A phenylalanine stands out from a helix of the target, a response regulator from Chloroflexales, with methionine, histidine and leucine side chains around it and a proline-bearing loop nearby. A helical minibinder of 63 residues is modelled against this surface. Every structure and binding effect described here is computed, and none has been measured.

Target sequence: MASVLIVEDDWMHRDFLVRLLQIKGYEVRVAVSGEDAISDIGHHMPDAVVLDMGLPGISGYQVAHMIRTGAETNQIPIIALTAFALSEDYDRAMKAGCNAFETKPVDLDALHAKLQSLIAQRSASIS

Starting binder: RKPLSREKIYLLYLVRMSDETLREWLGDEEEFRAIKKEKDRIKRALKKRGLPFNAENIEEYLA

Co-folded model of the target and the binder:
């Protein structure tokens, strides 16, 4: 059973993300801030992270960068969530180390498909 | 494109779910049928305009 950390401060978007992924059979953990996300990852690495770029305080871009610079965490798949679908937002998320990008409100079935793909690719490439 | 009300954002999430996911999400057949009816209504309205059933067009329709 794959584990996913959802990093999202808005309760409505978070509720949809958590419930959808639980329905799809993921083990789901939640962080409501970038600080909480880093602490959670340090205790138990998830198989993937769904990361809101627009977090208050430490931004999602900073969280993604920190994940990529950690010796044990640098390969964790990250899907970026953003309220804005500009090419600049996409470029910035990818530069921070995200593997994929979704705009809010999230197409939840598409998110699941991307998670499946990224987690599968990581498992295949480890060997 | 302008921010939707929270009610409309909630509906946008629901109508974009597959029917299977939506049934599991709601857990109540009456609620499923009500949302499905709204989804089909939006689908028909967009089709009448020659617009695909995607997030951008649904969001604009709901605004």

Each mutant is compared with the parent sequence, the best design up to that point, and mutations always belong to the binder.

Ile9Ala shortens a side chain in the binder's first helix that rests on target Met12. Predicted binding is essentially unchanged, and the parent sequence stays. Alanine still reaches Met12, which suggests that this contact needs little bulk.

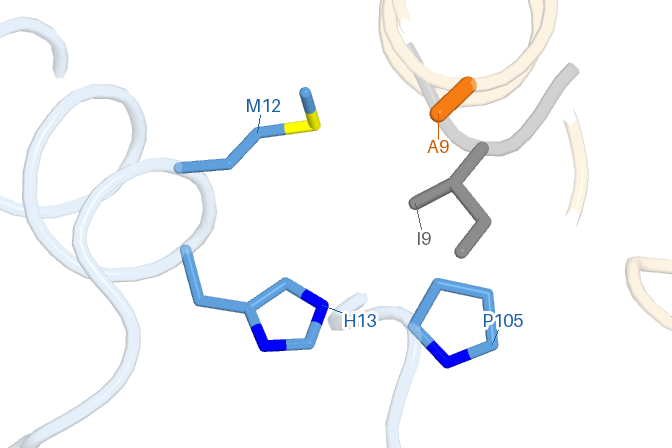
Ile9Ala beside target Met12, His13 and Pro105, with the old side chain gray, the new one orange and target residues blue. In every panel, a dashed line is a polar contact in that particular model; a bond that most other predictions lack is treated as absent in the text.

Tyr10Arg replaces the neighbouring ring, which lies against target Phe16. This mutant is expected to be a stronger binder and becomes the parent sequence. Arginine keeps the contact with Phe16 while binder Met17 loses its own, so the contacts offer no clear reason for the gain.

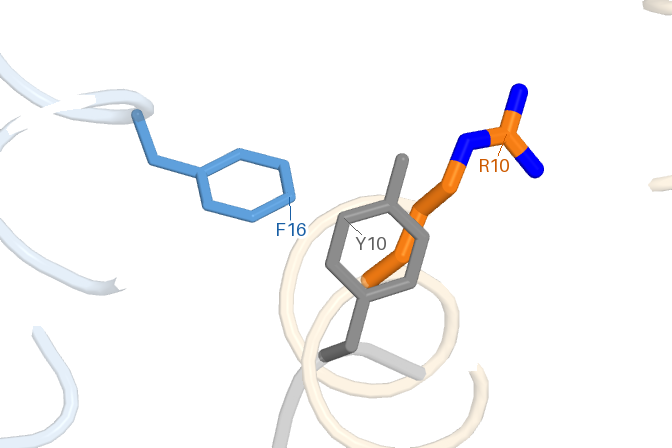
Tyr10Arg next to target Phe16.

Arg10Ile, Trp25Asp and Glu59Phe come together. Arg10 meets target Phe16, and Glu59 grazes target Pro105. Trp25, in the second helix, covers target Phe16, Arg19, Leu20 and Ile23. A far weaker binder is expected, and no reliable bound arrangement emerges. Placing a carboxylate on a largely nonpolar patch is a plausible cause, though it is not tested alone.

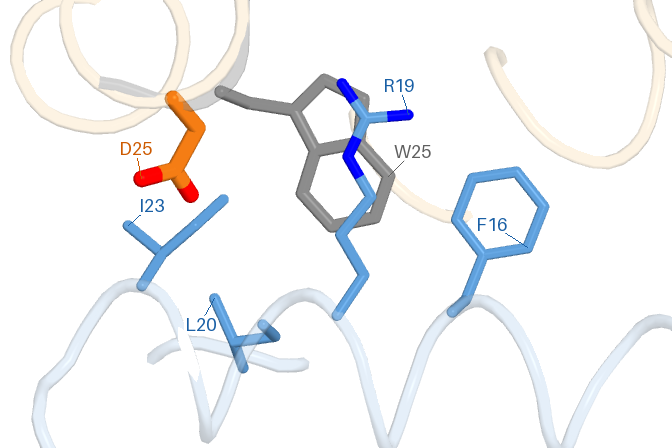
Trp25Asp laid onto the parent's pose, with target Phe16, Arg19, Leu20 and Ile23.

Arg16Gln, Trp25Tyr and Glu59Arg alter the same tryptophan and glutamate, plus an arginine that leans on target Asp107 and hydrogen-bonds to the backbone of target Pro105 and Val106. The mutant is expected to be a weaker binder and is set aside. Gln16 bonds to the target backbone at Val106 and Leu108. Tyr25 bonds to target Asp15 but gives up Leu20 and Ile23, and binder Ser18 loses its bonds to target Asp109. The new polar contacts may not repay these losses.

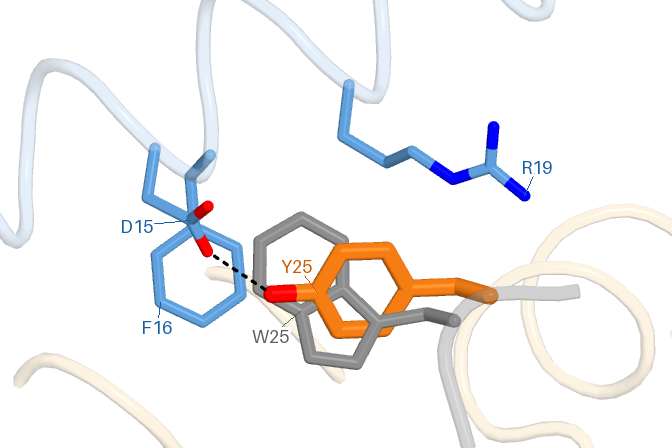
Trp25Tyr with target Asp15, Phe16 and Arg19, the old binder laid onto the new pose.

Glu24Lys reverses the charge of a second-helix residue that touches target Ile23 and forms a salt bridge with target Lys24. The expected result is a much weaker binder, which cannot be placed confidently on the target. Repulsion from the target's lysine is the likely reason.

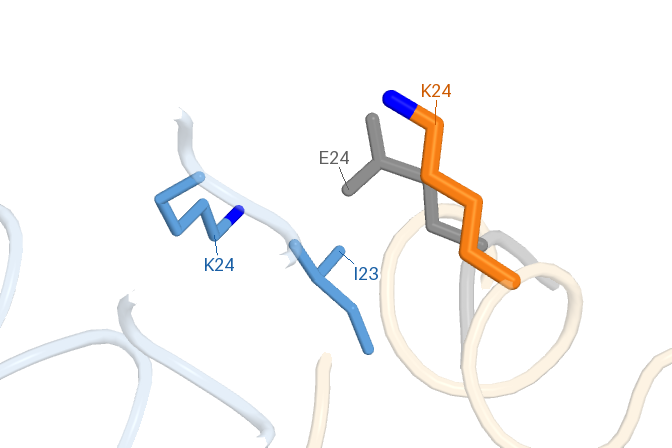
Glu24Lys facing target Ile23 and Lys24.

Tyr13Trp, Trp25Phe and Glu59Met are combined next. Tyr13, in the first helix, hydrogen-bonds to target His13 and also contacts Phe16 and Leu108; Trp25 covers its nonpolar patch and Glu59 skims target Pro105. Expected to be a stronger binder, this mutant becomes the parent sequence. Trp13 spans target His13, Phe16, Leu17, Leu20, Lys104 and Pro105, Phe25 preserves the former tryptophan's contacts, and Met59 finds no lasting partner. The larger ring at position 13 may better fill the space between the target's helix and loop, but the gain belongs to the set.

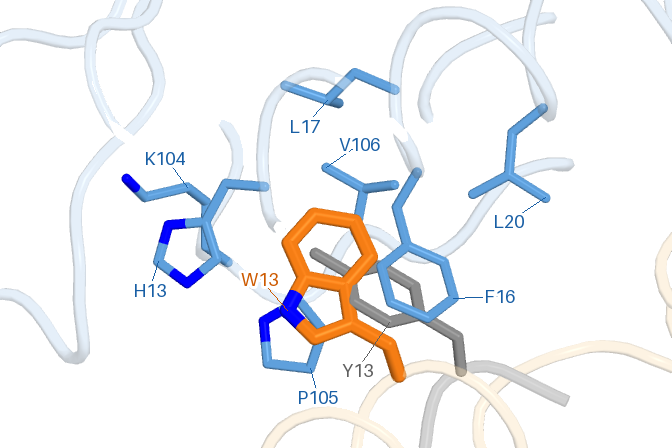
Tyr13Trp among target His13, Phe16, Leu17, Leu20 and Pro105.

Leu12Ala trims a first-helix residue that presses on target Pro105. The mutant is expected to be a stronger binder, and the alanine is carried forward. It hardly reaches Pro105, but binder Trp13 now meets target Val106, and binder Arg16 forms a salt bridge with target Asp107. Removing bulk may let the helix settle closer to the loop.

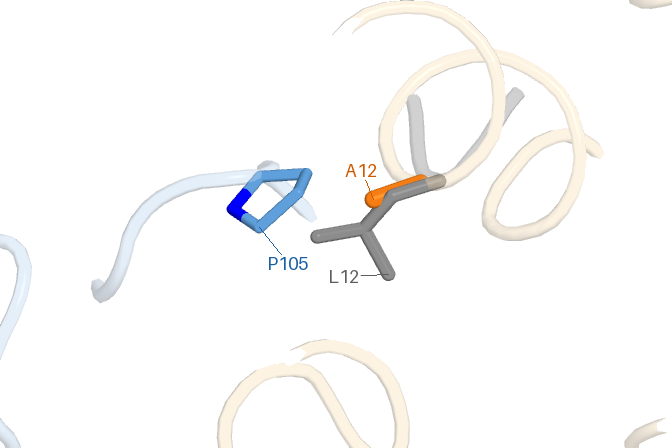
Leu12Ala beside target Pro105.

Arg10Pro changes a residue now lying against target Met12 and Phe16. The prediction is for a far weaker binder, with no dependable pose. Proline lacks the amide hydrogen needed for helical bonding and probably distorts the first helix.

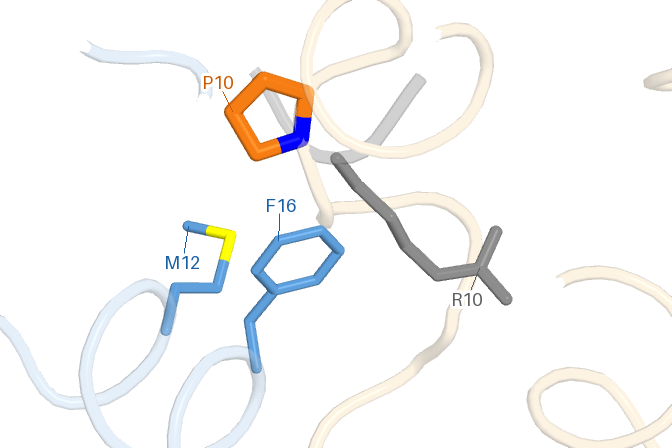
Arg10Pro with target Met12 and Phe16.

Ser5Thr, Lys8Gln, Ile9Thr and Met17Gln form one mutant. Ser5 and Lys8 have no consistent target partner, Ile9 touches target Met12, and Met17, in the loop after the first helix, touches target Phe16 and Leu20. A stronger binder is expected, and all four mutations enter the parent sequence. Thr5 and Gln8 stay uninvolved, and Thr9 keeps its contact. Gln17 remains on Leu20 and hydrogen-bonds to the backbone of target Val106 and Leu108. An amide can satisfy backbone groups as methionine cannot, which may contribute, although its effect is not isolated.

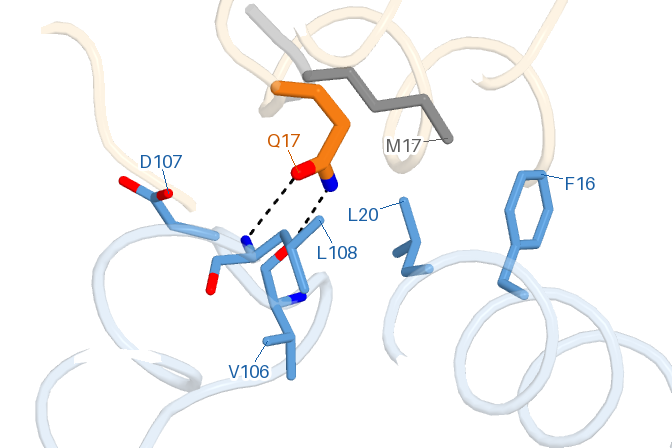
Met17Gln with target Phe16, Leu20, Val106, Asp107 and Leu108.

Arg10Glu, Arg16Ser, Glu24Arg and Phe25Pro span the interface. The arginines contact target Met12 and Phe16, and target Pro105 and Asp107, respectively; Glu24 and Phe25 share target Ile23, with the ring extending to Phe16. This is expected to be a far weaker binder, and its placement is uncertain. A lost salt bridge, a positive charge near target Lys24 and a proline within a helix could each do harm.

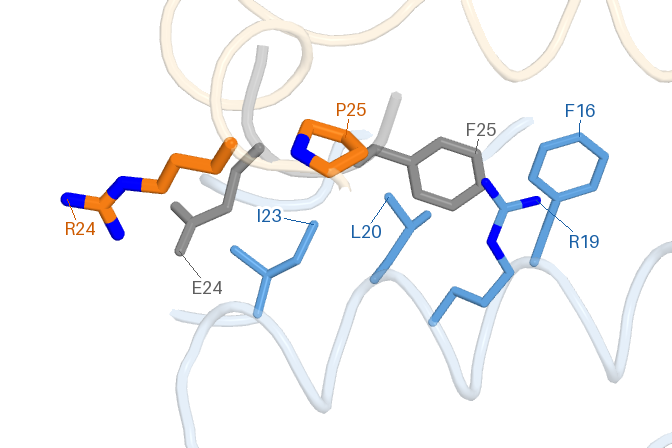
Phe25Pro and Glu24Arg with target Phe16, Arg19, Leu20 and Ile23.

Phe25Leu exchanges the ring lying on target Phe16, Arg19, Leu20 and Ile23 for a branched chain. The mutant is expected to bind about equally well, so phenylalanine stays. Leucine reaches the same residues, implying that nonpolar coverage matters more here than aromaticity.

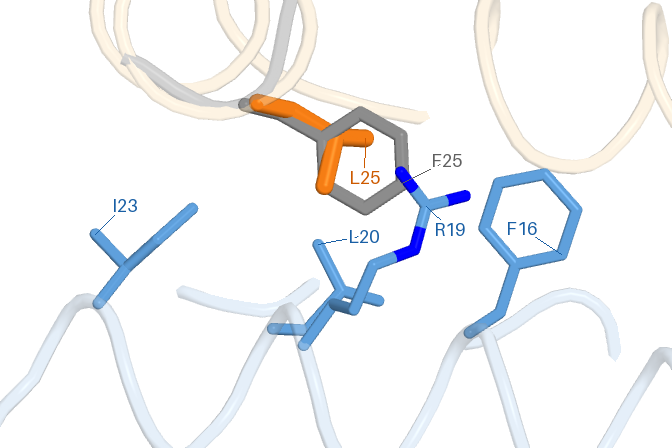
Phe25Leu against target Phe16, Arg19, Leu20 and Ile23.

Trp13Gln replaces the indole that stretches from the target helix around Phe16 to the loop at Pro105 and Val106. From this mutation alone, a much weaker binder is expected. Glutamine touches only Phe16 and Pro105, and binder Arg10 loses its packing. A smaller, polar side chain apparently cannot fill this hydrophobic space.

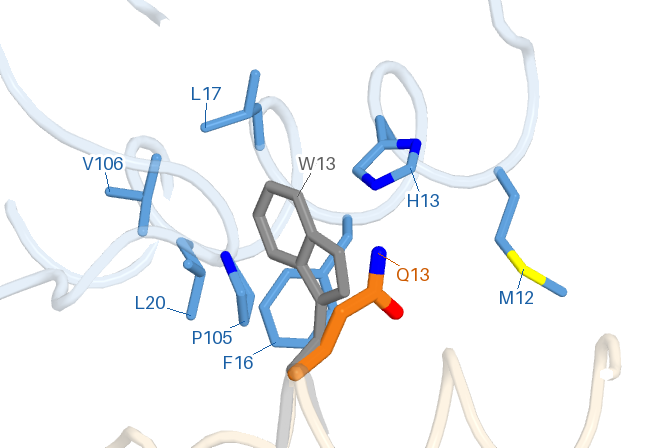
Trp13Gln among target His13, Phe16, Leu17, Leu20, Pro105 and Val106.

Arg10Ile, Trp13Ser and Phe25Asp change side chains that converge on target Phe16. The combination is expected to be a far weaker binder and yields no trustworthy complex. Swapping both rings for small polar groups probably strips the interface of its nonpolar core.

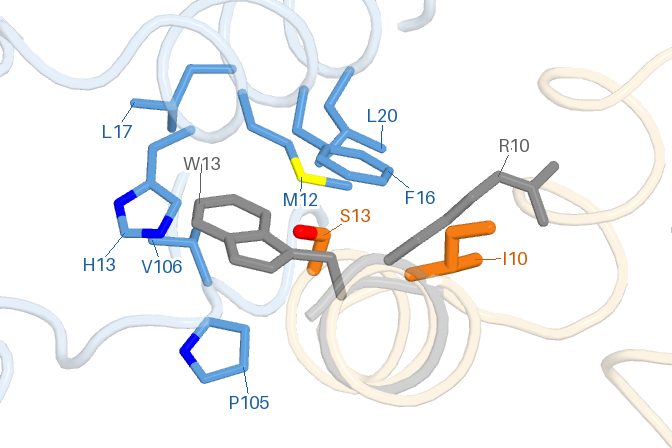
Trp13Ser and Arg10Ile laid onto the parent's pose, near target Met12, His13, Phe16 and Pro105.

Arg6Tyr, Arg10His, Trp13Ala and Glu24Ser alter the arginines on target Met12, the indole between target Phe16 and Pro105, and the glutamate on target Ile23. Here too the expectation is a far weaker binder. Tyr6 keeps Met12 and Ser24 keeps Ile23, but His10 and Ala13 touch only Phe16. Loss of the indole is a likely contributor, given Trp13Gln.

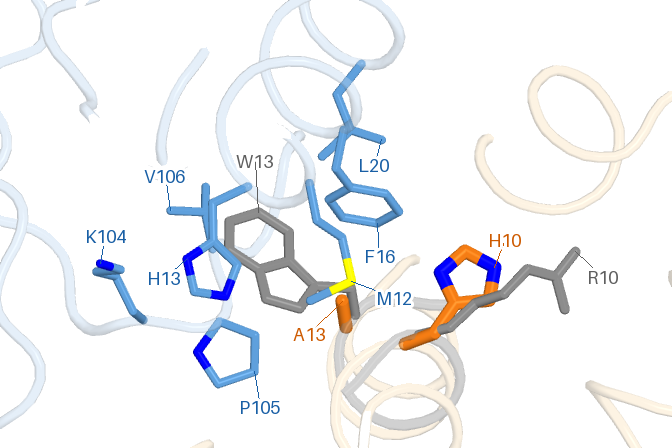
Trp13Ala and Arg10His near target Met12, His13, Phe16 and Pro105.

Arg6Gln, Thr9Asp and Glu24Asn affect the edges, where Arg6 and Thr9 meet target Met12 and Glu24 meets target Ile23. No appreciable change in binding is predicted, and the parent sequence is retained. Gln6 only brushes target Trp11 and Met12, Asn24 stays on Ile23, and binder Asp9 and Trp13 both hydrogen-bond to target His13. Such bonds may do little more than replace bonds to water.

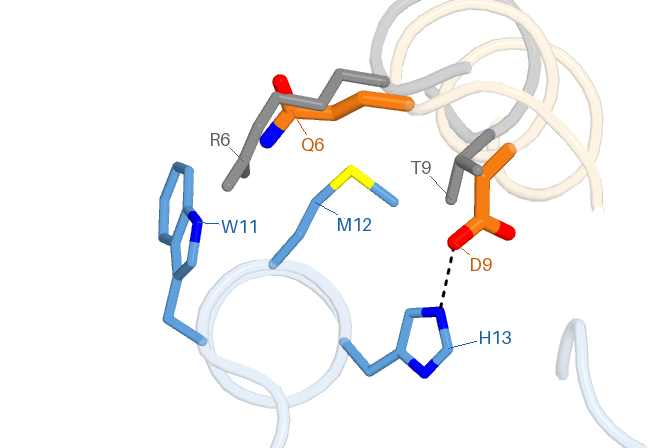
Thr9Asp and Arg6Gln with target Trp11, Met12 and His13.

Arg6Lys, Leu14Ile, Ser18Thr and Thr21Ser each preserve side-chain character. Arg6 rests on target Met12 and Leu14 on target Phe16, while Ser18 and Thr21 make glancing contact around target Asp109. The mutant is expected to be a much weaker binder. Lys6 keeps its contact and positions 18 and 21 stay marginal, but Ile14 scarcely reaches Phe16 and binder Arg10 leaves Met12. Branching near the backbone may hinder isoleucine's packing, though these small shifts do not fully explain so large a loss.

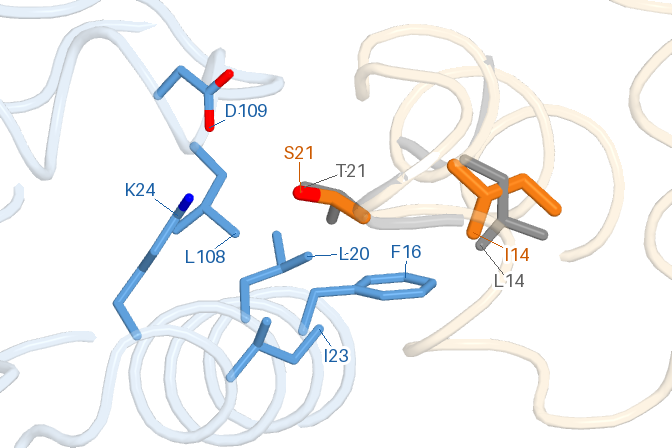
Thr21Ser and Leu14Ile with target Phe16, Leu20, Ile23, Lys24, Leu108 and Asp109.

Glu24Gln removes the charge from the residue beside target Ile23. The mutant is expected to be neither a stronger nor a weaker binder, and glutamate remains. Glutamine keeps the contact. Read alongside Glu24Lys, this suggests that avoiding a positive charge matters more than supplying a negative one.

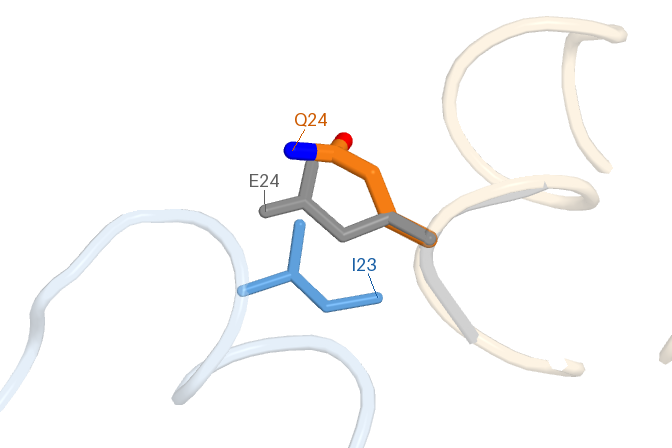
Glu24Gln beside target Ile23.

The best design is thus the parent sequence carrying Ser5Thr, Lys8Gln, Ile9Thr, Tyr10Arg, Leu12Ala, Tyr13Trp, Met17Gln, Trp25Phe and Glu59Met. It is expected to be a far stronger binder than the starting design, and its interface is modelled with confidence.

Final binder: RKPLTREQTRLAWLVRQSDETLREFLGDEEEFRAIKKEKDRIKRALKKRGLPFNAENIMEYLA

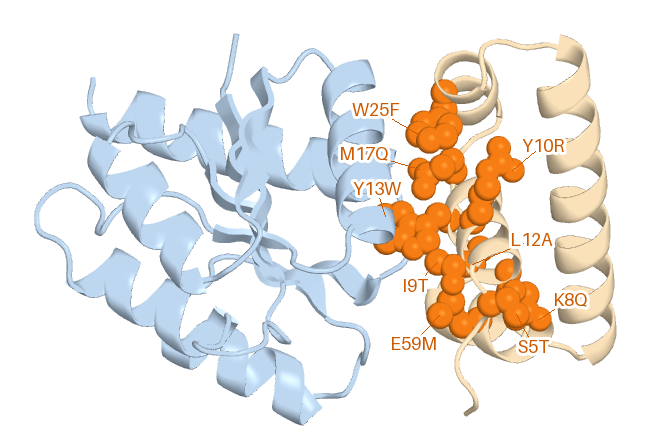
The final complex, with the target pale blue, the binder pale orange and side chains that differ from the start as orange spheres.

Against this target, the predictions favor a binder that surrounds target Phe16 and reaches across to the Pro105 loop. Tryptophan at binder position 13 bridges the two, while phenylalanine or leucine at 25 covers target Leu20 and Ile23, and binder Arg10 and Leu14 add packing on Phe16. Facing the loop, the favored arrangement is a small residue at 12, arginine at 16 to pair with target Asp107, and glutamine at 17 to bond with the target backbone, although the last two were varied only in combinations. Position 9 accepts a range of side chains, and 24 can be acidic or a neutral amide. The predictions disfavor a small or polar replacement for Trp13, a positive charge at 24, proline within the contacting helices and, less certainly, aspartate at 25.